The target was an alkylmercury lyase from Frankiaceae, a member of an enzyme family that cleaves carbon–mercury bonds; the sequence used may be a single domain of it. The binder was a nanobody of 121 residues. Both chains are numbered sequentially from their first residue.

Target sequence: MRLTILHVPGCPHVTTLQERLGRLVGAGDVVTVRVVDSEDLAAEVGMSGSPTLLVDGVDPFAGPGRSASLSCRLYRDETGRLVGIPSPAQLRAALDLPAGPQRPPAVGDQDPA

Starting binder sequence: QVQLQESGGGLEQPGGSLRLSCATSGVTGIINNIGWYRQAPGKQRELVATFLPGGARIYADFVEGRFTISRDNAKNTVYLQMNGLRPEDTAVYYCHAKIYYPRLGRSYDYWGQGTQVTVSS

Computed backbone of the complex, before any changes:
């Protein structure tokens, strides 16, 4: 997959979004992080508030009324609350990955010993 | 303890190439991220490229395919191959690692001393 994170300068959510994606993506995936600091650029690249995630060029959280914006983007989580970043479950679904609770990754051991 | 030692910086012409190396030692935790940041005078430190925990590569968009991050786990070394250098790439380049310690339930960020890259205008 090719993922793109679009964000405004100083967006406080980018690090957390990267960490959540890092648990879902693997060596065959490439992530590009792009700073968007003008309305014209936001319209050109499809940033609908900061942060926006594109999966193979498509915003998986796009909905009716979506427009380019430099403002903070709000996502609705599983409980209906507005949050600044999609939940891990929402990201897993957006990447077309298996849902639900999971055991530790297939590598088998998370202990540093 | 954890040490990150950069090398490979220097002076280059526009369009030129450099290869940065970061040798790691003293790591007893799990490396979640390892890669490169840069800081130009008067600017904040910014991501250039890093590995994510699953092995995915992350790049800043200004890289535009010109830089490639790679690693050699047998040598505990991470590389940044920098091609097509531009004057705006002039900065101190820092190796960065985020290391998770399961027994502490915490991650810590580690930084190298930095290596200067200068691209003449």
């Amino acid at each position: 997959m090719r993922l793109t994170i679009l964000h405004v300068p100083g967006c406080p959510h980018v690090t957390t979004l990267q960490e959540r994606l890092g648990r879902l993506v693997g060596a065959g995936d490439v992530v590009t992080v792009r700073v968007v600091d003008s309305e014209d650029l936001a319209a050109e690249v499809g940033m609908s508030g900061s942060p926006t995630l594109l999966v193979d060029g498509v915003d998986p959280f796009a909905g009716p009324g979506r427009s380019a914006s430099l403002s903070c983007r709000l996502y609705r989580d599983e409980t209906g609350r507005l949050v600044g970043i999609p939940s891990p479950a929402q990201l897993r679904a957006a990447l077309d990955l298996p849902a639900g609770p999971q055991r530790p990754p297939a590598v088998g051991d998370q202990d540093p010993a | 303890q954890v040490q990150l030692q950069e090398s490979g910086g220097g002076l280059e012409q526009p369009g030129g190439s450099l290869r940065l190396s970061c040798a790691t030692s003293g790591v007893t935790g799990i490396i979640n991220n390892i890669g490169w940041y840069r800081q130009a005078p008067g600017k904040q430190r910014e991501l250039v490229a890093t590995f994510l925990p699953g092995g995915a590569r992350i790049y800043a968009d200004f890289v535009e395919g010109r830089f490639t991050i790679s690693r050699d786990n047998a040598k505990n070394t991470v590389y940044l191959q920098m091609n097509g250098l531009r004057p705006e790439d002039t900065a101190v380049y820092y190796c960065h690692a985020k290391i998770y310690y399961p027994r502490l339930g915490r991650s810590y960020d580690y930084w190298g001393q930095g290596t200067q890259v200068t691209v003449s205008s």

All structures and binding outcomes described here were computed from predicted interfaces; none has been measured.

In its modelled pose, the starting design met the target mainly through CDR2. The backbones of the binder's R57, Y59 and D61 hydrogen-bonded with the target strand spanning D29 to V33, and those of G54 and A56 did so with A27 and G26 in the preceding loop. Around this ladder, the binder's I58 lay against Q18 and V31, Y59 against V30, A56 against V25, G26 and D29, and both L52 and P53 against G22. D61 also formed a salt bridge with the target's R34. In CDR1, I30 rested on Q110. This design served as the first template, and each candidate was compared with the best design reached before it.

## Candidate 1: G to P at position 55

The first swap was G to P at position 55, in the binder's CDR2. The glycine made only light contact with the target's G26 and A27. The predicted outcome for binding was a decline, and a large one, so the template was retained. No reliable placement was obtained for P55. Proline is far more restricted in backbone shape than glycine, which may have disturbed the tight turn of the loop.

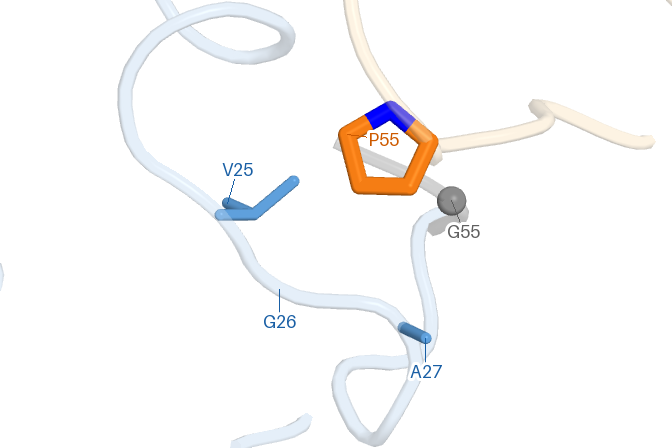
Close-up of G to P at position 55, with the old side chain in gray, the new one in orange and the target's V25, G26 and A27 in blue. Throughout, dashed lines are the polar contacts of just the one model drawn; the text goes by what most predictions agree on, which may be fewer bonds.

## Candidate 2: P to Q at position 53

The next candidate carried P to Q at position 53, also in CDR2, where the proline had packed against the target's G22. This swap was not predicted to change binding appreciably, and the template stood. Q53 only grazed G22 and R23. Nearby, L52 gained contact with Q18, while the backbone hydrogen bond between G54 and the target's A27 disappeared. These small gains and losses may have offset one another.

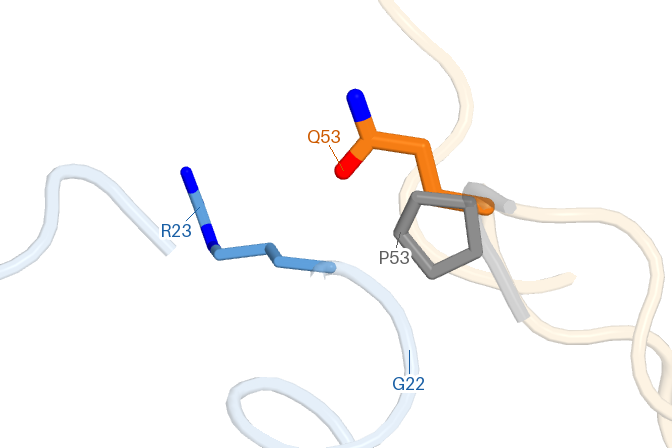
Close-up of P to Q at position 53, with the target's G22 and R23.

## Candidate 3: A to Q at position 56

This swap replaced A with Q at position 56. The alanine sat against the target's V25, G26 and D29, and its backbone hydrogen-bonded with G26. The modelled complex suggested that glutamine, versus the template, loosened binding severely, and the swap was dropped. Q56 could not be placed with confidence. A plausible reason is size: the small alanine was already in close contact, leaving little room for a longer, polar side chain.

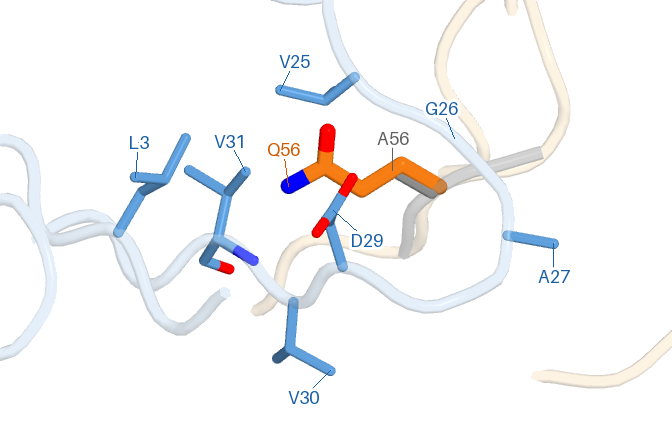
Close-up of A to Q at position 56, laid onto the template's pose, with the target's L3, V25, G26, A27, D29, V30 and V31.

## Candidate 4: G to N at position 55

Position 55 was revisited with G to N, again replacing the glycine that lightly touched the target's G26 and A27. The takeaway was that predicted binding deteriorated greatly, and the template did not change. As with proline, the model gave no trustworthy position for the new residue. Asparagine is less rigid than proline but still lacks glycine's backbone freedom, so the loop may depend on that freedom here.

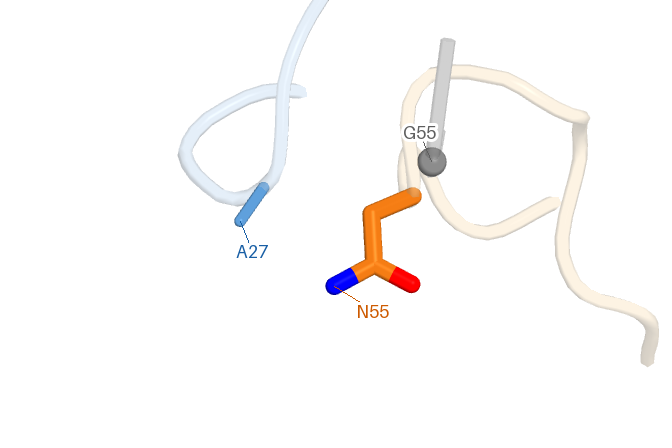
Close-up of G to N at position 55, with the target's A27.

## Candidate 5: R to S at position 57

The swap was R to S at position 57, in the middle of the CDR2 ladder. The arginine's recorded contacts were all through its backbone, which hydrogen-bonded with the target's D29 and V31. With serine introduced, the complex was predicted to be much weaker, and the template was kept. S57 had no dependable pose. Serine has a backbone capable of the same bonds, so the contacts do not explain the size of the loss.

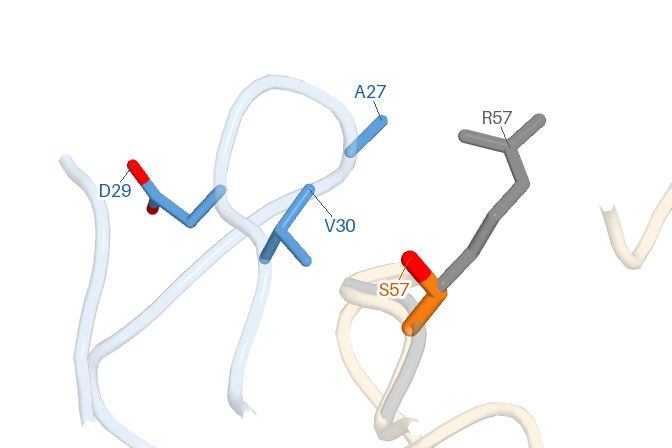
Close-up of R to S at position 57, with the target's A27, D29 and V30.

## Candidate 6: R to W at position 57

The same arginine, with its backbone bonds to the target's D29 and V31, was next exchanged for tryptophan. The predicted outcome for binding was again a steep decline, and the swap was not carried forward. W57 could not be placed reliably either. Its bulky aromatic ring may have suited the site poorly, but the small serine had fared just as badly, so bulk alone cannot account for both results.

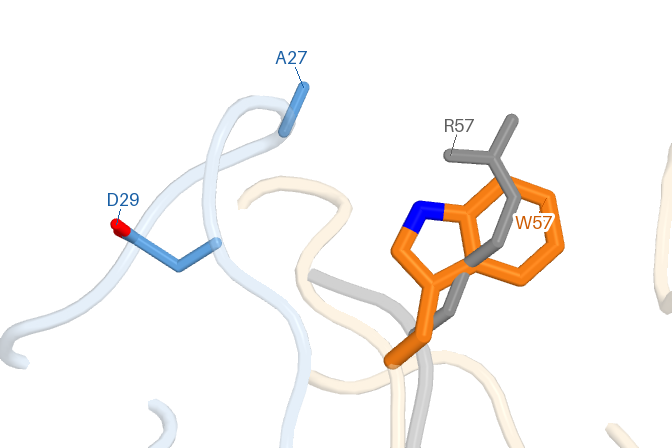
Close-up of R to W at position 57, laid onto the template's pose, with the target's A27 and D29.

## Candidate 7: P to T at position 53

Here P became T at position 53, giving up a proline that had packed on the target's G22. The swap was predicted to leave binding much as it was, and the template remained in place. The binder settled in a somewhat different pose, with T53 just reaching A106 and the backbone bond between A56 and the target's G26 gone. Like glutamine, the small polar threonine found no substantial contact of its own.

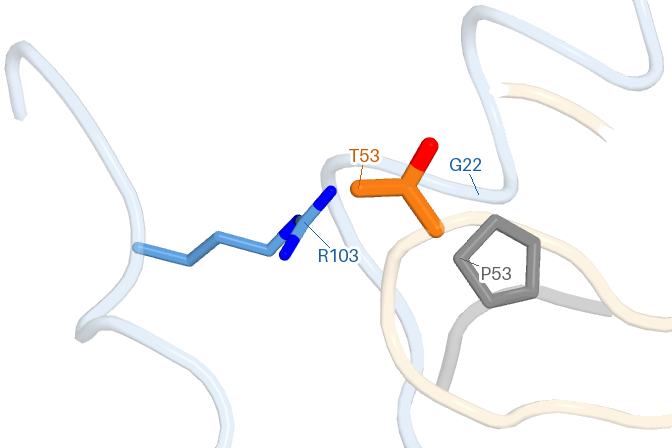
Close-up of P to T at position 53, with the target's G22 and R103.

## Candidate 8: I to L at position 58

This candidate exchanged I for L at position 58, where the isoleucine had lain against the target's Q18 and V31. The modelled complex suggested that leucine tightened binding relative to the template, and the swap was adopted. L58 kept both contacts and added V33, while the backbone bond between G54 and A27 was lost. An apolar side chain plausibly suits the two valines, though the contacts do not fully show why leucine surpassed its own isomer.

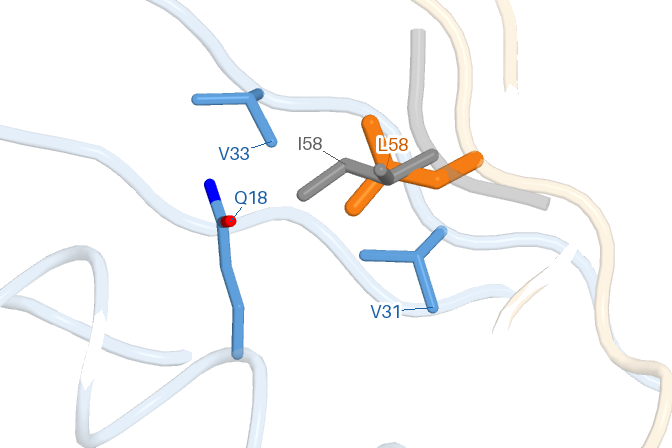
Close-up of I to L at position 58, with the target's Q18, V31 and V33.

## Candidate 9: L to F at position 58

With L58 now in the template, packed on the target's Q18, V31 and V33, the next swap was L to F at the same position. Predicted binding deteriorated sharply, and L58 was retained. F58 touched the same three residues, and G54 regained its backbone bond with A27. However, the pose shifted, and D61 lost both its backbone bond with V33 and its salt bridge with R34. The larger aromatic ring may have forced that displacement.

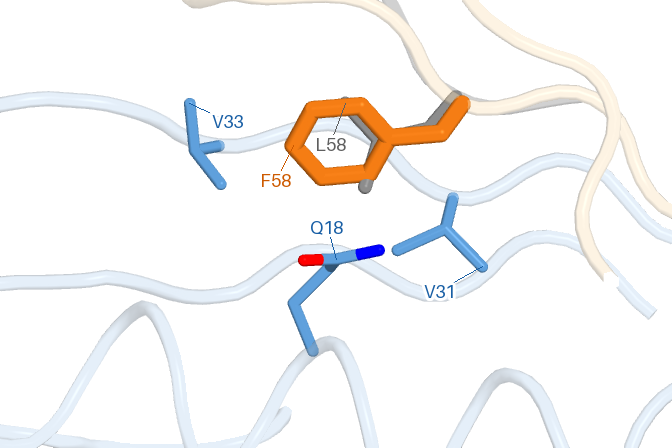
Close-up of L to F at position 58, with the target's Q18, V31 and V33.

## Candidate 10: L to V at position 58

Position 58 was then changed from L to V, again starting from a leucine in contact with the target's Q18, V31 and V33. With valine in place, the complex was predicted to be no different in strength, and the template was unchanged. The shorter V58 packed only on V31, but the G54 backbone bond with A27 returned. That bond may have compensated for the smaller apolar contact.

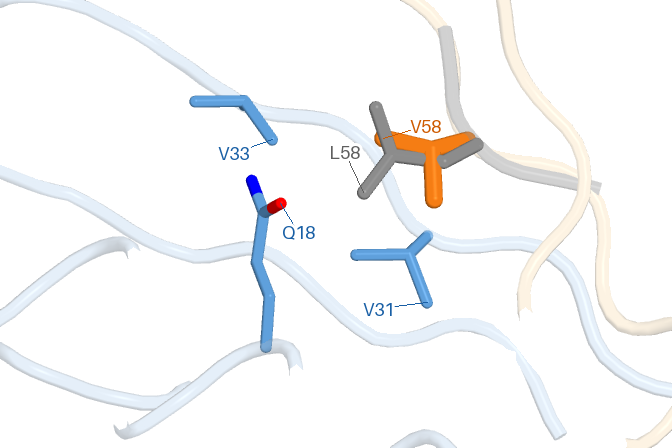
Close-up of L to V at position 58, with the target's Q18, V31 and V33.

## Candidate 11: P to L at position 53

A third swap at position 53 replaced P with L; in the template, the proline still packed on the target's G22. The predicted outcome for binding was an improvement, and L53 joined L58 in the template. The pose moved, and L53 made only slight contact with G22 and R23. A larger apolar side chain may have been favoured where polar glutamine and threonine had brought nothing, but such light contacts do not fully explain the gain.

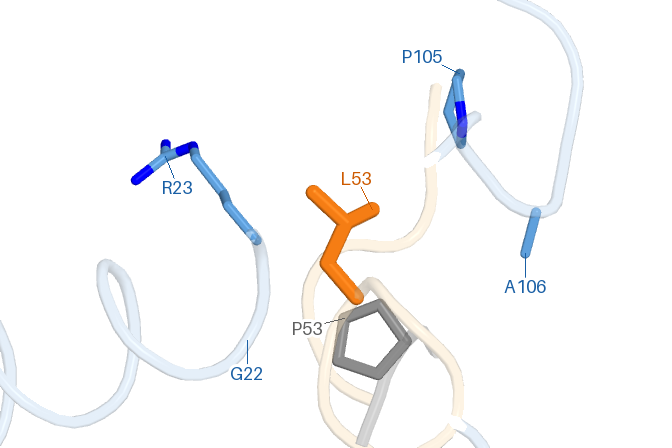
Close-up of P to L at position 53, with the target's G22, R23, P105 and A106.

## Candidate 12: Y to R at position 108

Attention moved to CDR3 with Y to R at position 108, where the tyrosine lightly touched the target's P112. The swap was predicted to make little difference to binding, and Y108 stayed. R108 held no lasting contact with the target. Since the tyrosine had contributed only a marginal contact, its removal probably cost little.

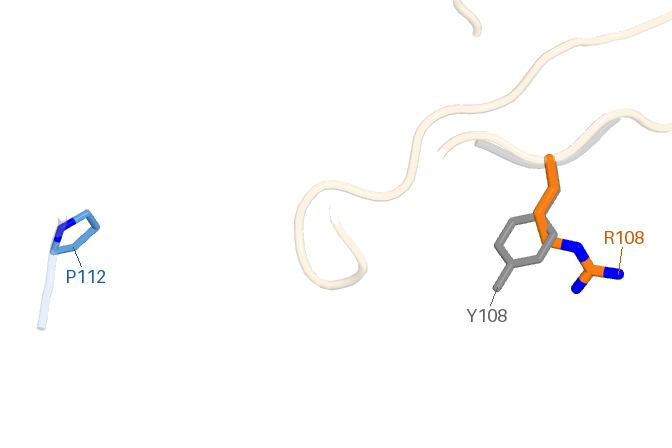
Close-up of Y to R at position 108, with the target's P112.

## Candidate 13: R to Q at position 57

Position 57 was tested once more, now with R to Q, the arginine's backbone still bonded to the target's D29 and V31. The modelled complex suggested that glutamine neither tightened nor loosened binding appreciably, and the arginine was kept. Q57 preserved both backbone bonds. Like arginine, glutamine is polar and fairly extended, which may be why it was tolerated; its lack of charge suggests that the positive charge was not essential.

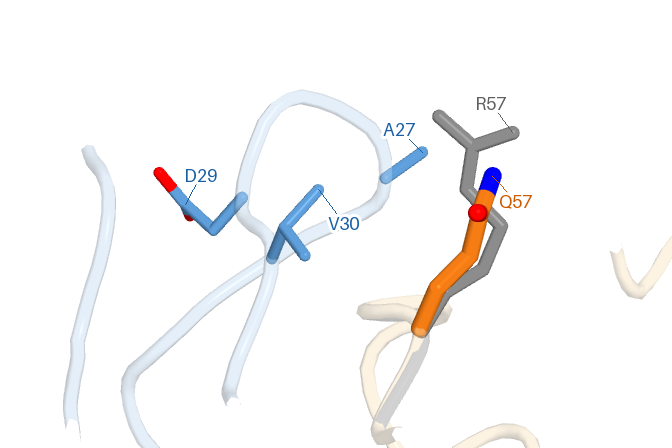
Close-up of R to Q at position 57, with the target's A27, D29 and V30.

## Candidate 14: I to Y at position 31

In CDR1, I was swapped for Y at position 31, a residue with no lasting contact with the target. Predicted binding held steady, and the template was not altered. Y31 made no stable contact either. The added aromatic ring evidently found no partner in the model, consistent with a position outside the working interface.

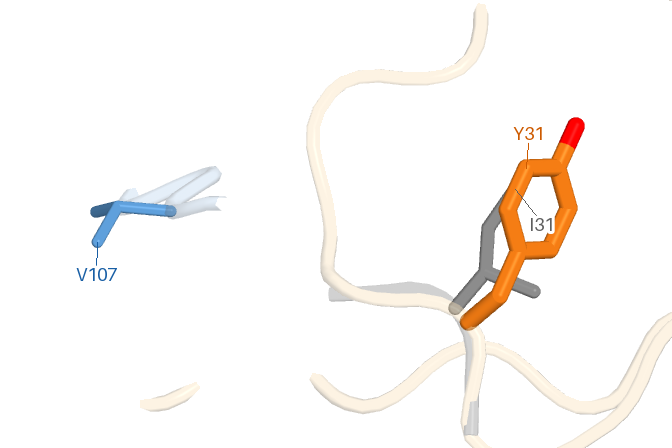
Close-up of I to Y at position 31, with the target's V107.

## Candidate 15: N to F at position 33

The next swap, also in CDR1, was N to F at position 33. The asparagine had no steady contact with the target. With phenylalanine introduced, the complex was predicted to be tighter, and F33 entered the template. The new side chain packed on the helix residues T15, Q18 and E19. Its large aromatic surface probably supplied contact that asparagine had not, covering the carbon-rich parts of these side chains.

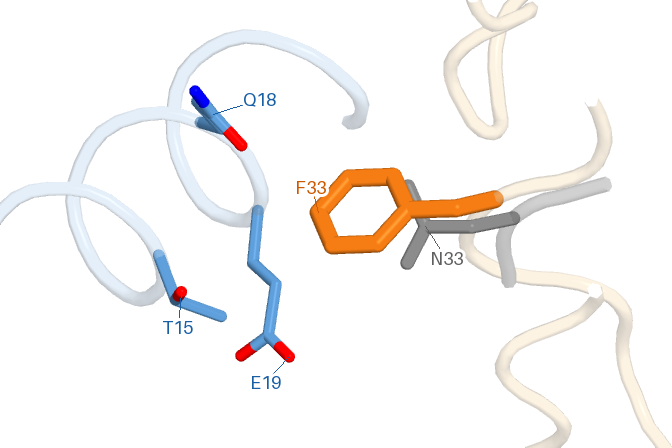
Close-up of N to F at position 33, with the target's T15, Q18 and E19.

## Candidate 16: Y to D at position 100

The last candidate carried Y to D at position 100 in CDR3, where the tyrosine had no steady contact with the target. The predicted outcome for binding was essentially no change, and the template was left as it stood. D100 formed a salt bridge with the target's R23, and the binder's K98 gained one with E19. Both pair opposite charges, but the cost of stripping water from charged groups may have cancelled the benefit.

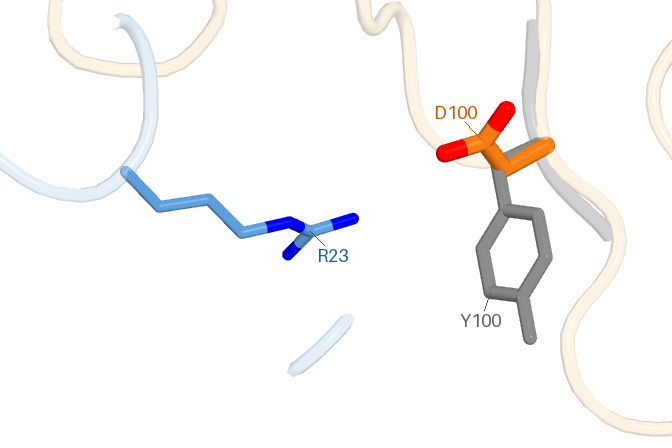
Close-up of Y to D at position 100, with the target's R23.

## The resulting design

The best design overall was the template left by candidate 15, carrying L58, L53 and F33. It was predicted to bind far better than the starting design, with a confidently modelled interface. The CDR2 ladder persisted, although G54 now bonded with G22. L53 packed on R23 and P105, and CDR3 residues Y101, L104 and Y108 lay against the target's tail around D111 and P112.

Final binder sequence: QVQLQESGGGLEQPGGSLRLSCATSGVTGIINFIGWYRQAPGKQRELVATFLLGGARLYADFVEGRFTISRDNAKNTVYLQMNGLRPEDTAVYYCHAKIYYPRLGRSYDYWGQGTQVTVSS

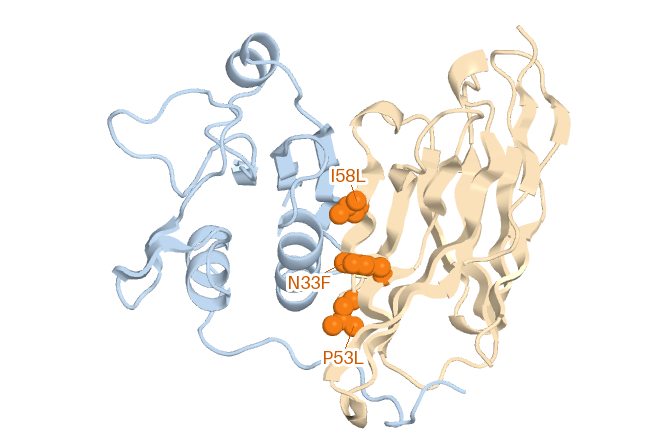
The whole final complex, with the target in pale blue, the binder in pale orange and the side chains that differ from the starting design as orange spheres.

## What this target wants from a binder

The predictions favored a binder whose CDR2 runs along the target strand from D29 to R34, held by the backbones of R57, Y59 and D61. D61 also supplies a negative charge for R34, and the one candidate that lost this pairing fared much worse, although its pose had shifted as well.

Within CDR2, position 55 favored glycine, since both proline and asparagine were strongly disfavored. Position 56 favored a small residue: alanine was accepted and glutamine was not. Position 57 tolerated arginine or glutamine but neither serine nor tryptophan, which hints at a preference for an extended polar side chain without proving it.

Position 58, facing V31 and V33, favored a mid-sized aliphatic side chain. Leucine outperformed isoleucine, valine matched leucine, and phenylalanine was best avoided. At position 53, leucine was favored over proline, while glutamine and threonine gave no benefit over proline.

Beyond CDR2, an aromatic residue at position 33 was favored for covering the helix at T15, Q18 and E19, though only phenylalanine was tried there. Positions 31, 100 and 108 appeared permissive in the single swaps tested. The result at position 100 also cautions that new salt bridges in a model need not bring stronger predicted binding.